Engineer: The site on this DUF5348 domain-containing protein from Oscillibacter mixes greasy side chains with acidic and polar loops. How does an antibody Fv cover the first without burying the second unpaired?

The target: MREGILIPDMQSGRADIHFSSDDCYGGLHCGTTMDIWLNEQWVPTRIEMDSRGWFLVGVQIETLWGQRVRIRW

The starting Fv: VH: EVQLVESGGGLVQPGGSLRLSCAASGFTFGLNYLHWVRQAPGKGLEWVSAILTEVGVTYYADSVKGRFTISRDNSKNTLYLQMNSLRAEDTAVYYCARFRFKLGGLRPDKAVWGQGTLVTVSS VL: DIQMTQSPSSLSASVGDRVTITCQASQDIDNRLNWYQQKPGKAPKLLIYDASTLDTGVPSRFSGSGSGTDFTFTISSLQPEDIATYYCQQSKSKKLTFGQGTKVEIK

This is the structural model for those sequences.
């Protein structure tokens, strides 16, 4: 599992994960599973896209971008 | 009208510091990757740094990593480049730019560049 | 980091000539390649994005093609106002890179 920050990709329209200034996941696909850090614990989720944009399934958050996540790479 | 206006360039000695500013207007600031790109006299374009204004994650060219810091103030719609430990090879016109992107329903038809600000590093 | 190698570094051609510039990426960048025009004393202007799509208002004599690592930019009939330096630029990586540029002049 590798920790990062959820970000929009610059020019593709995908969601992505920023690991460091030198490394990103490289563009997320619908159905990709990850954990999100919420309330001092890792919560399993997955990323999807619908007509409103990208979202994490089954979690209550105000904004997607900037969330601390971890993913099996 | 979408505008980017750079300022803060000037003459500085090697080893010195300088802070560049880029004032943005005419678009939603917090939904953008903003960039610094430089061009040494008579030379080509060199990408320097980028920041995602909403989140604050940053990216740097290897040539400036550790010496330059990109930042922003979202309340002032302003991008910054703090340049430390300046060298003669940092002499260039510095542009701020917004490149084309697809996110957030925004669809800019073209990249937006400022006019540039000259930084000269010389004894 | 992704290196962009642009060829030639300069060229001279007559008005009406077909001009071709190539760009090679050090790794696969899909179609994430843009072409910019820069006239002396001016900021660069985007001409082509995603390898082959013309930006709004760009004349149809400009075109681009390619994917993966090998890309081509073409001016089908060179005009006097096309005197400029042209740059390719990859946007596959968050760390963007430009080619070294191709200066185009009229004979």

Analyst: That is the chemical problem. Every structure and outcome here is a model's prediction, not a measurement. Numbering runs sequentially along each chain, with no antibody scheme. At the start, VH covers the target's Ile7, Pro8, Met10 and Trp65, while VL lysines pair with its Asp9, Asp16 and Asp22. Each variant is compared with the baseline, the best design so far.

Engineer: VH Ala50 has no steady contact, VH Lys102 lies against target Ser12, and VL Asn34 grazes target Gln11. Briefly: VH A50P + VH K102L + VL N34T and binding?

Analyst: Predicted to impair it severely, so the baseline stays. No reliable binding arrangement emerges. Proline may distort the strand leading into CDR-H2, but no mutation is tested alone.

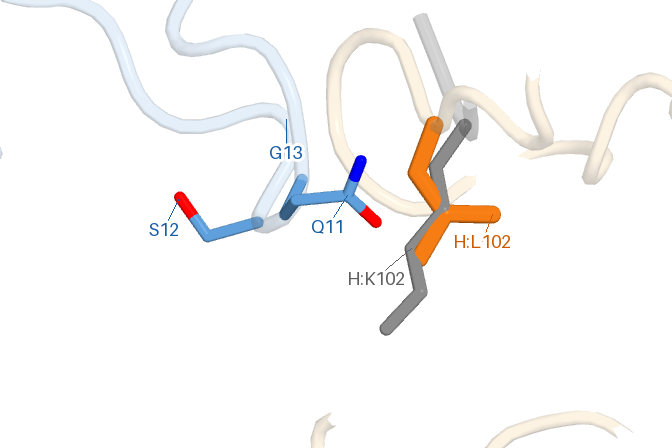
VH K102L beside target Gln11, Ser12 and Gly13, with the old side chain gray, the new one orange and the target blue. Each close-up shows one of several predicted models, with close polar atoms joined by dashes; the text goes by what most predictions agree on, which may be fewer bonds.

Engineer: VH Tyr33 hydrogen-bonds to the target's Pro8 backbone and touches Pro8 and Met10. VH Val57 meets target His18, and VH Ala50 is free. Can you tell me how binding shifts, if at all, with VH Y33N + VH A50S + VH V57E?

Analyst: The prediction shifts far downward, with no dependable placement. Trading an aromatic ring and a valine for polar groups probably leaves hydrophobic surface uncovered.

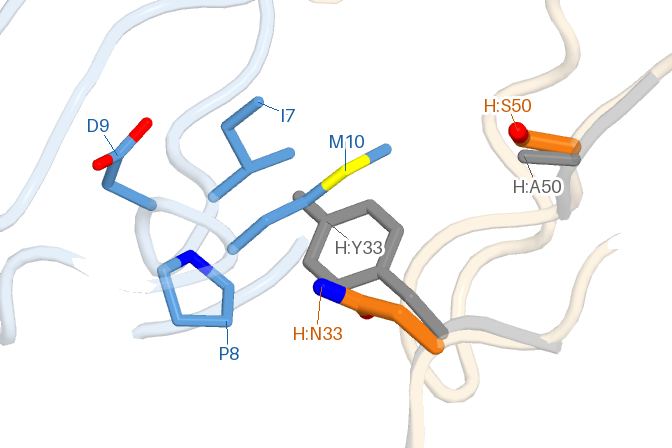
VH Y33N + VH A50S, laid onto the earlier design's pose, near target Ile7, Pro8 and Met10.

Engineer: So if I introduce VH L31N + VH Y33W + VH G105P, does binding go down? Of those, only Tyr33 has steady contacts, at target Pro8 and Met10.

Analyst: No, it is predicted to go up, and all three enter the baseline. Trp33 keeps the backbone hydrogen bond and covers target Ile7 and Met10. Pro105 meets target Met49 and Ser51, and Asn31 brushes Trp65. VH Phe99 and VL Asn34 also engage target Gln11. Indole plausibly helps by adding surface while retaining a hydrogen-bond donor, though the credit is shared.

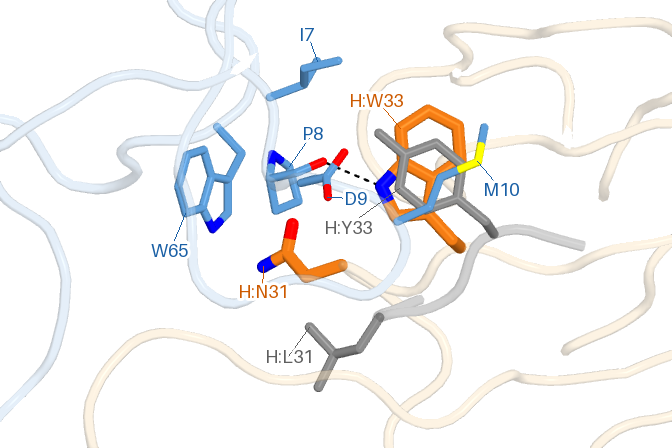
VH Y33W + VH L31N with target Ile7, Pro8, Met10 and Trp65.

Engineer: VH Leu52 covers target Ile7 and Pro8. VH Tyr59 touches Met10 and Ser21 and hydrogen-bonds to His18. VL Lys94 forms salt bridges with Asp9 and Asp16. What do VH L52K + VH Y59D + VL K94Q do to binding?

Analyst: They are predicted to impair it badly, leaving no credible complex. Likely costs are a charge on a hydrophobic patch, a lost ring and lost salt bridges.

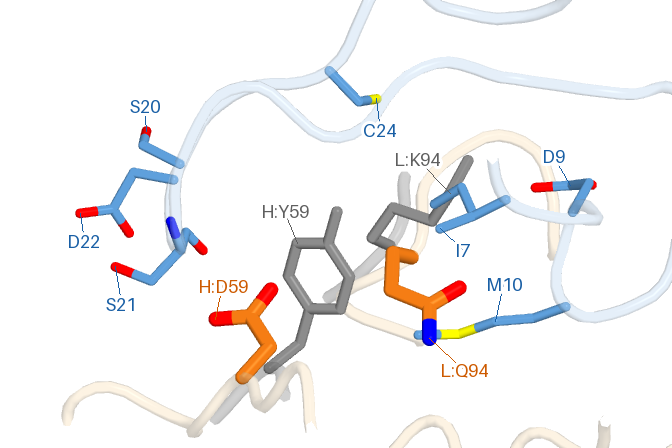
VL K94Q + VH Y59D, laid onto the earlier design's pose, near target Asp9, Met10, Ser21 and Asp22.

Engineer: VL Gln89 hydrogen-bonds to target Gln11, VL Ser91 sits against that glutamine, and VL Lys95 pairs with target Asp22. How does binding shift with VL Q89L + VL S91Y + VL K95N?

Analyst: Sharply downward in the model. Leu89 and Asn95 have no steady partners. Tyr91 touches Gln11, but the Fv moves, and VH loses Trp33's contact with target Ile7 and Tyr59's hold on His18. Crowding at Gln11 and the missing polar pairs could both contribute.

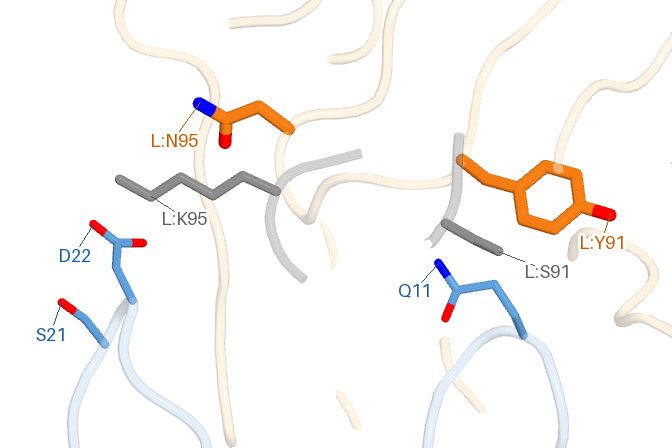
VL S91Y + VL K95N with target Gln11, Ser21 and Asp22.

Engineer: VH Phe101 now rests on target Pro8, VL Ser91 on Gln11, and VL Asp30 on nothing. If I introduce VH F101A + VL D30E + VL S91G, does binding drop?

Analyst: No, predicted binding rises, and this becomes the baseline. Ala101 and Gly91 only skim the target around Gln11, Glu30 stays free, and VL Lys94 fits closer against target Asp16. Smaller residues may let that loop settle in, but the contacts don't clearly explain the gain.

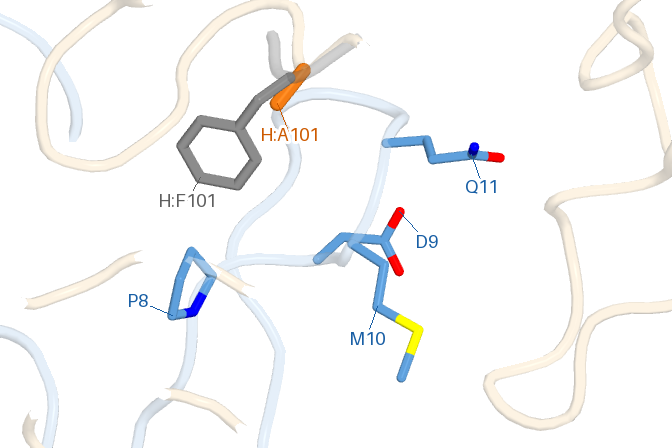
VH F101A beside target Pro8, Met10 and Gln11.

Engineer: VH Tyr59 still holds target His18, VH Phe99 leans on Gln11, and VL Lys95 pairs with Asp22. Briefly: VH Y59W + VH F99V + VL K95R and binding?

Analyst: A large predicted loss, with no trustworthy docking. Although Trp is aromatic and Arg positive, their shapes and hydrogen-bond geometry differ from the originals. Valine may also be too short to reach Gln11.

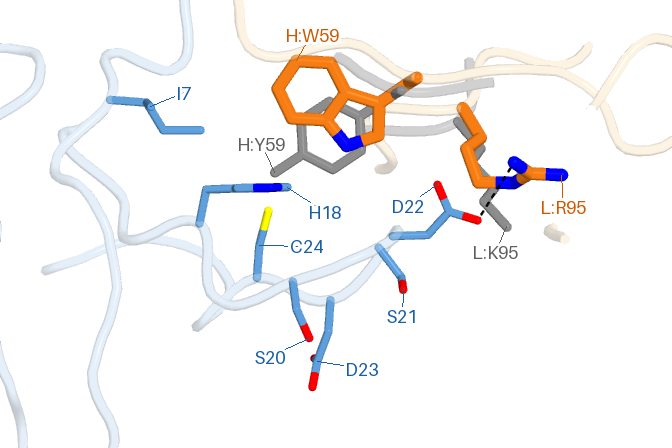
VH Y59W + VL K95R near target His18, Ser21 and Asp22.

Engineer: VH Leu103 touches target Gly13, while VL Leu96 and VH Tyr59 both meet Met10. Which way does binding shift with VH Y59L + VH L103V + VL L96F?

Analyst: Steeply downward, by prediction, and again the placement is uncertain. Leucine cannot supply Tyr59's hydrogen bond to His18, valine has less reach, and phenylalanine might crowd Met10.

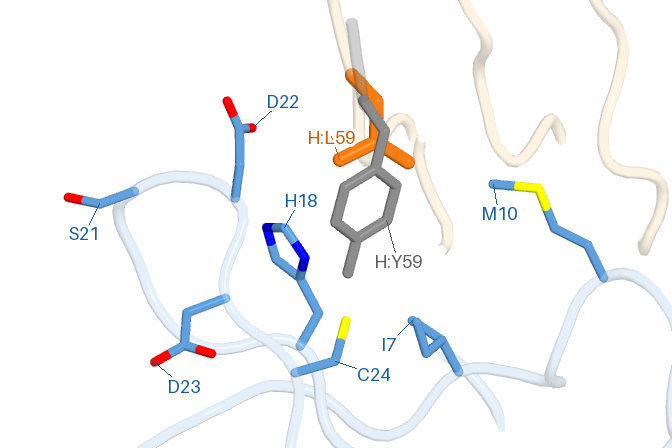
VH Y59L near target Met10, His18 and Ser21.

Engineer: VH Thr58 grazes target His18 and Ser21, VH Lys102 lies against Ser12, and VH Arg107 has no steady partner. With VH T58I + VH K102P + VH R107S, does binding go down?

Analyst: No, the model has it going up, and all three are kept. Pro102 contacts target Ser12 and Gly13, while Ile58 remains marginal and Ser107 free. Proline restricts the backbone, so it may steady CDR-H3 against this turn.

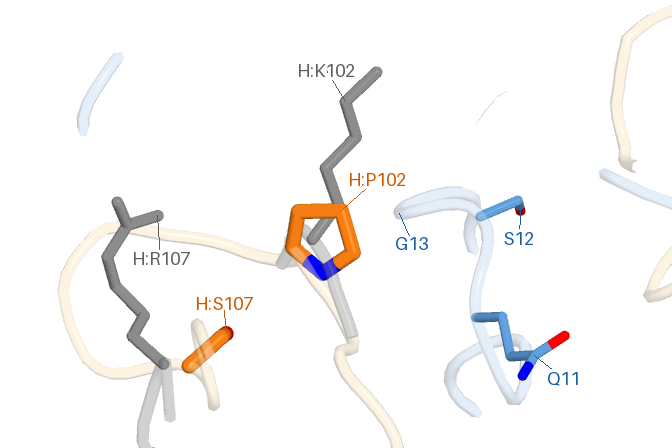
VH K102P + VH R107S, with target Gln11, Ser12 and Gly13.

Engineer: VH Leu103 now touches target Pro8 and Gly13, VH Ala111 touches nothing, and VL Asn34 only brushes Gln11. VH L103F + VH A111D + VL N34T and binding?

Analyst: Predicted to improve it, giving a new baseline. Phe103 spans target Pro8, Gly13 and Trp65, although VH Pro102 leaves Ser12. Asp111 is free and Thr34 marginal, so the ring filling a hydrophobic patch is the likeliest explanation. N34T also appeared in the first variant, which suggests it was not the sole problem there.

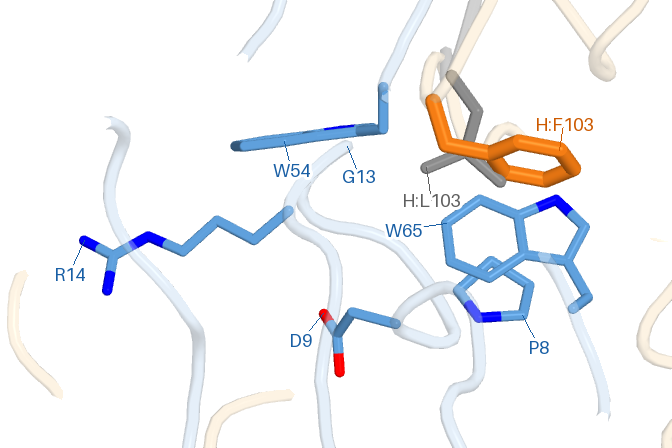
VH L103F with target Pro8, Gly13 and Trp65.

Engineer: VH Asn31 rests on target Trp65, VH Tyr59 bonds to His18, and VL Lys94 bridges Asp9 and Asp16. How does binding shift with VH N31I + VH Y59E + VL K94F?

Analyst: Downward in the prediction, so the baseline stands. Ile31 keeps Trp65, and Glu59 hydrogen-bonds to target His18, Ser21 and the Asp22 backbone. Phe94 meets Ile7, Met10 and Cys24, but the salt bridges vanish, and VH Trp33 and Val57 lose Ile7. The new bonds apparently don't repay those losses.

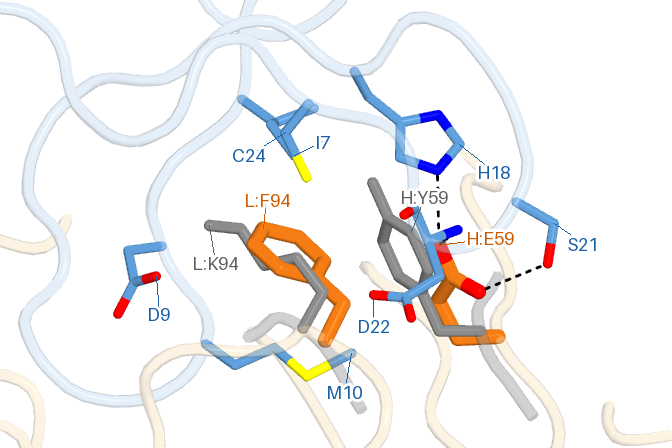
VL K94F + VH Y59E among target Ile7, Asp9, Met10, His18 and Asp22.

Engineer: VH Val57 covers target Ile7 and His18, VH Pro102 sits on Gly13, and VL Glu30 is free. If I introduce VH V57N + VH P102H + VL E30W, does binding fall?

Analyst: Yes, predicted binding falls steeply, with no convincing arrangement. Asparagine is probably a poor cover for Ile7, and histidine gives up proline's backbone restraint.

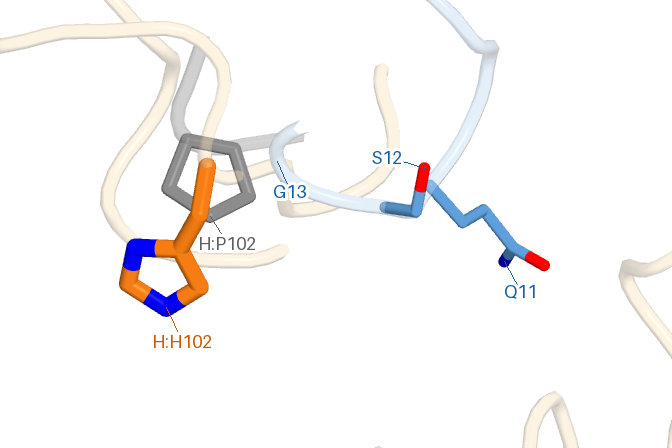
VH P102H beside target Gln11, Ser12 and Gly13.

Engineer: VH Phe99 leans on target Gln11, VH Arg100 skims Met10 and Gln11, and VH Pro102 meets Gly13. Briefly: VH F99W + VH R100S + VH P102V and binding?

Analyst: The model says it impairs it. Trp99 keeps Gln11, which gains a hydrogen bond from VL Tyr36, and Ser100 stays marginal. But Val102 loses steady contact, VH Phe103 leaves target Pro8, and VH Pro105 leaves Arg52. That suggests CDR-H3 is less well seated.

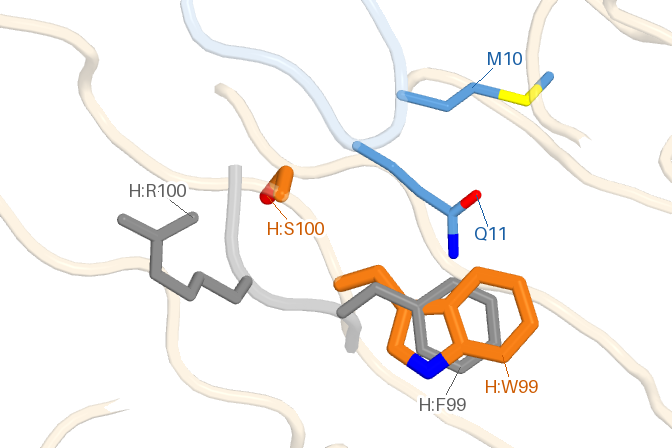
VH F99W + VH R100S with target Met10 and Gln11.

Engineer: VH Gly104 lightly touches target Gly53, VL Leu96 meets Met10, and VH Phe99 meets Gln11. Can you tell me the shift with VH F99Y + VH G104S + VL L96Y?

Analyst: Far downward, as modelled. Both tyrosines keep the old partners, and Ser104 grazes target Arg52 and Gly53. VL Lys94 no longer lies against Asp9 and Met10, and VL Arg32 swaps Ser12 for the Gly26 backbone. Extra bulk and hydroxyls around Met10 and Gln11 may displace their neighbours.

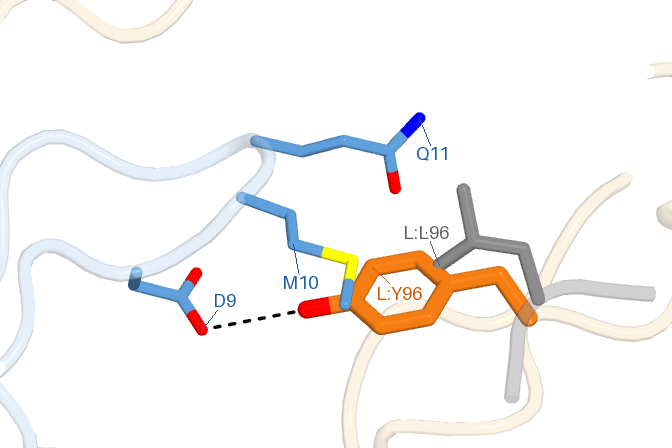
VL L96Y beside target Asp9, Met10 and Gln11.

Engineer: VH Arg100, VH Gly104 and VL Thr34 make only glancing contacts, with target Met10 and Gln11, Gly53, and Gln11 respectively. Does binding go down with VH R100G + VH G104S + VL T34S?

Analyst: Yes, it is predicted to drop. Gly100 stays marginal, Ser34 loses contact, and Ser104 meets target Gly13. Despite new contacts nearby, VH Pro102 leaves Gly13 and VH Phe103 leaves Pro8 and Trp65. Residues with little contact may still set the loop's shape.

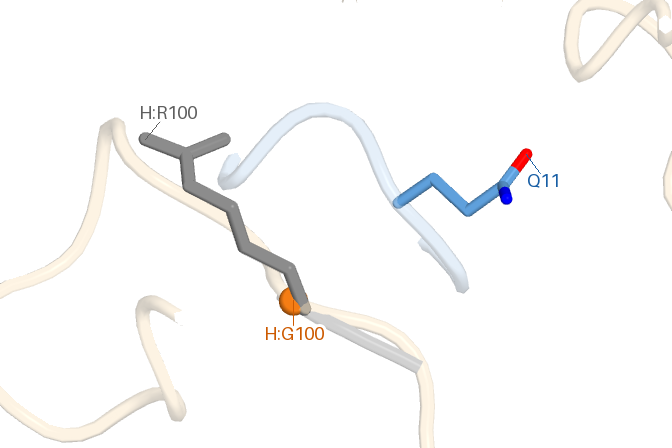
VH R100G near target Gln11.

Engineer: Which design comes out best?

Analyst: The baseline reached with VH L103F + VH A111D + VL N34T. Its interface is confidently modelled, and its predicted binding is far better than the start's.

Its sequence: VH: EVQLVESGGGLVQPGGSLRLSCAASGFTFGNNWLHWVRQAPGKGLEWVSAILTEVGVIYYADSVKGRFTISRDNSKNTLYLQMNSLRAEDTAVYYCARFRAPFGPLSPDKDVWGQGTLVTVSS VL: DIQMTQSPSSLSASVGDRVTITCQASQDIENRLTWYQQKPGKAPKLLIYDASTLDTGVPSRFSGSGSGTDFTFTISSLQPEDIATYYCQQGKSKKLTFGQGTKVEIK

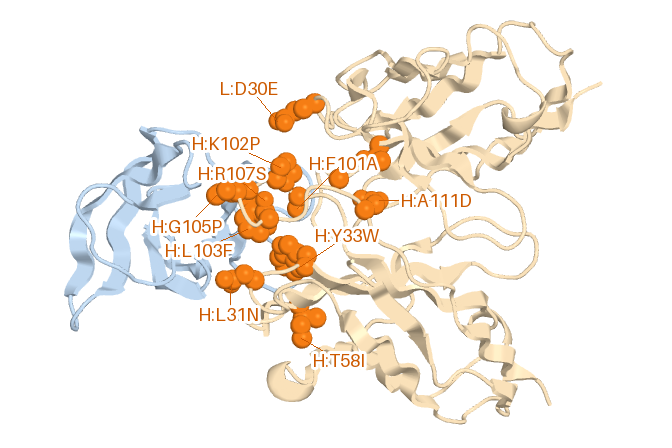
The whole final complex, target pale blue and binder pale orange, with side chains that differ from the start as orange spheres.

Engineer: So what does this target want from a binder?

Analyst: Mutations always come in groups, so single positions are inferences. The predictions favor hydrophobic cover for target Ile7, Pro8, Met10 and Trp65, from VH Trp33, Leu52, Val55, Val57 and Phe103 and VL Leu96, with Trp33 also bonding to the Pro8 backbone. They favor VH Tyr59 at target His18, VH Phe99 and VL Gln89 at Gln11, and small residues at VH 101 and VL 91. The target's Asp9, Asp16 and Asp22 suit positive partners, notably VL Lys94 and Lys95. CDR-H3 fares best with Pro102, Gly104 and Pro105.

They disfavor polar replacements at VH 52 and 57, extra bulk at VH 99 or VL 91 and 96, removing those lysines or VH Arg100, and every replacement tried for VH Tyr59.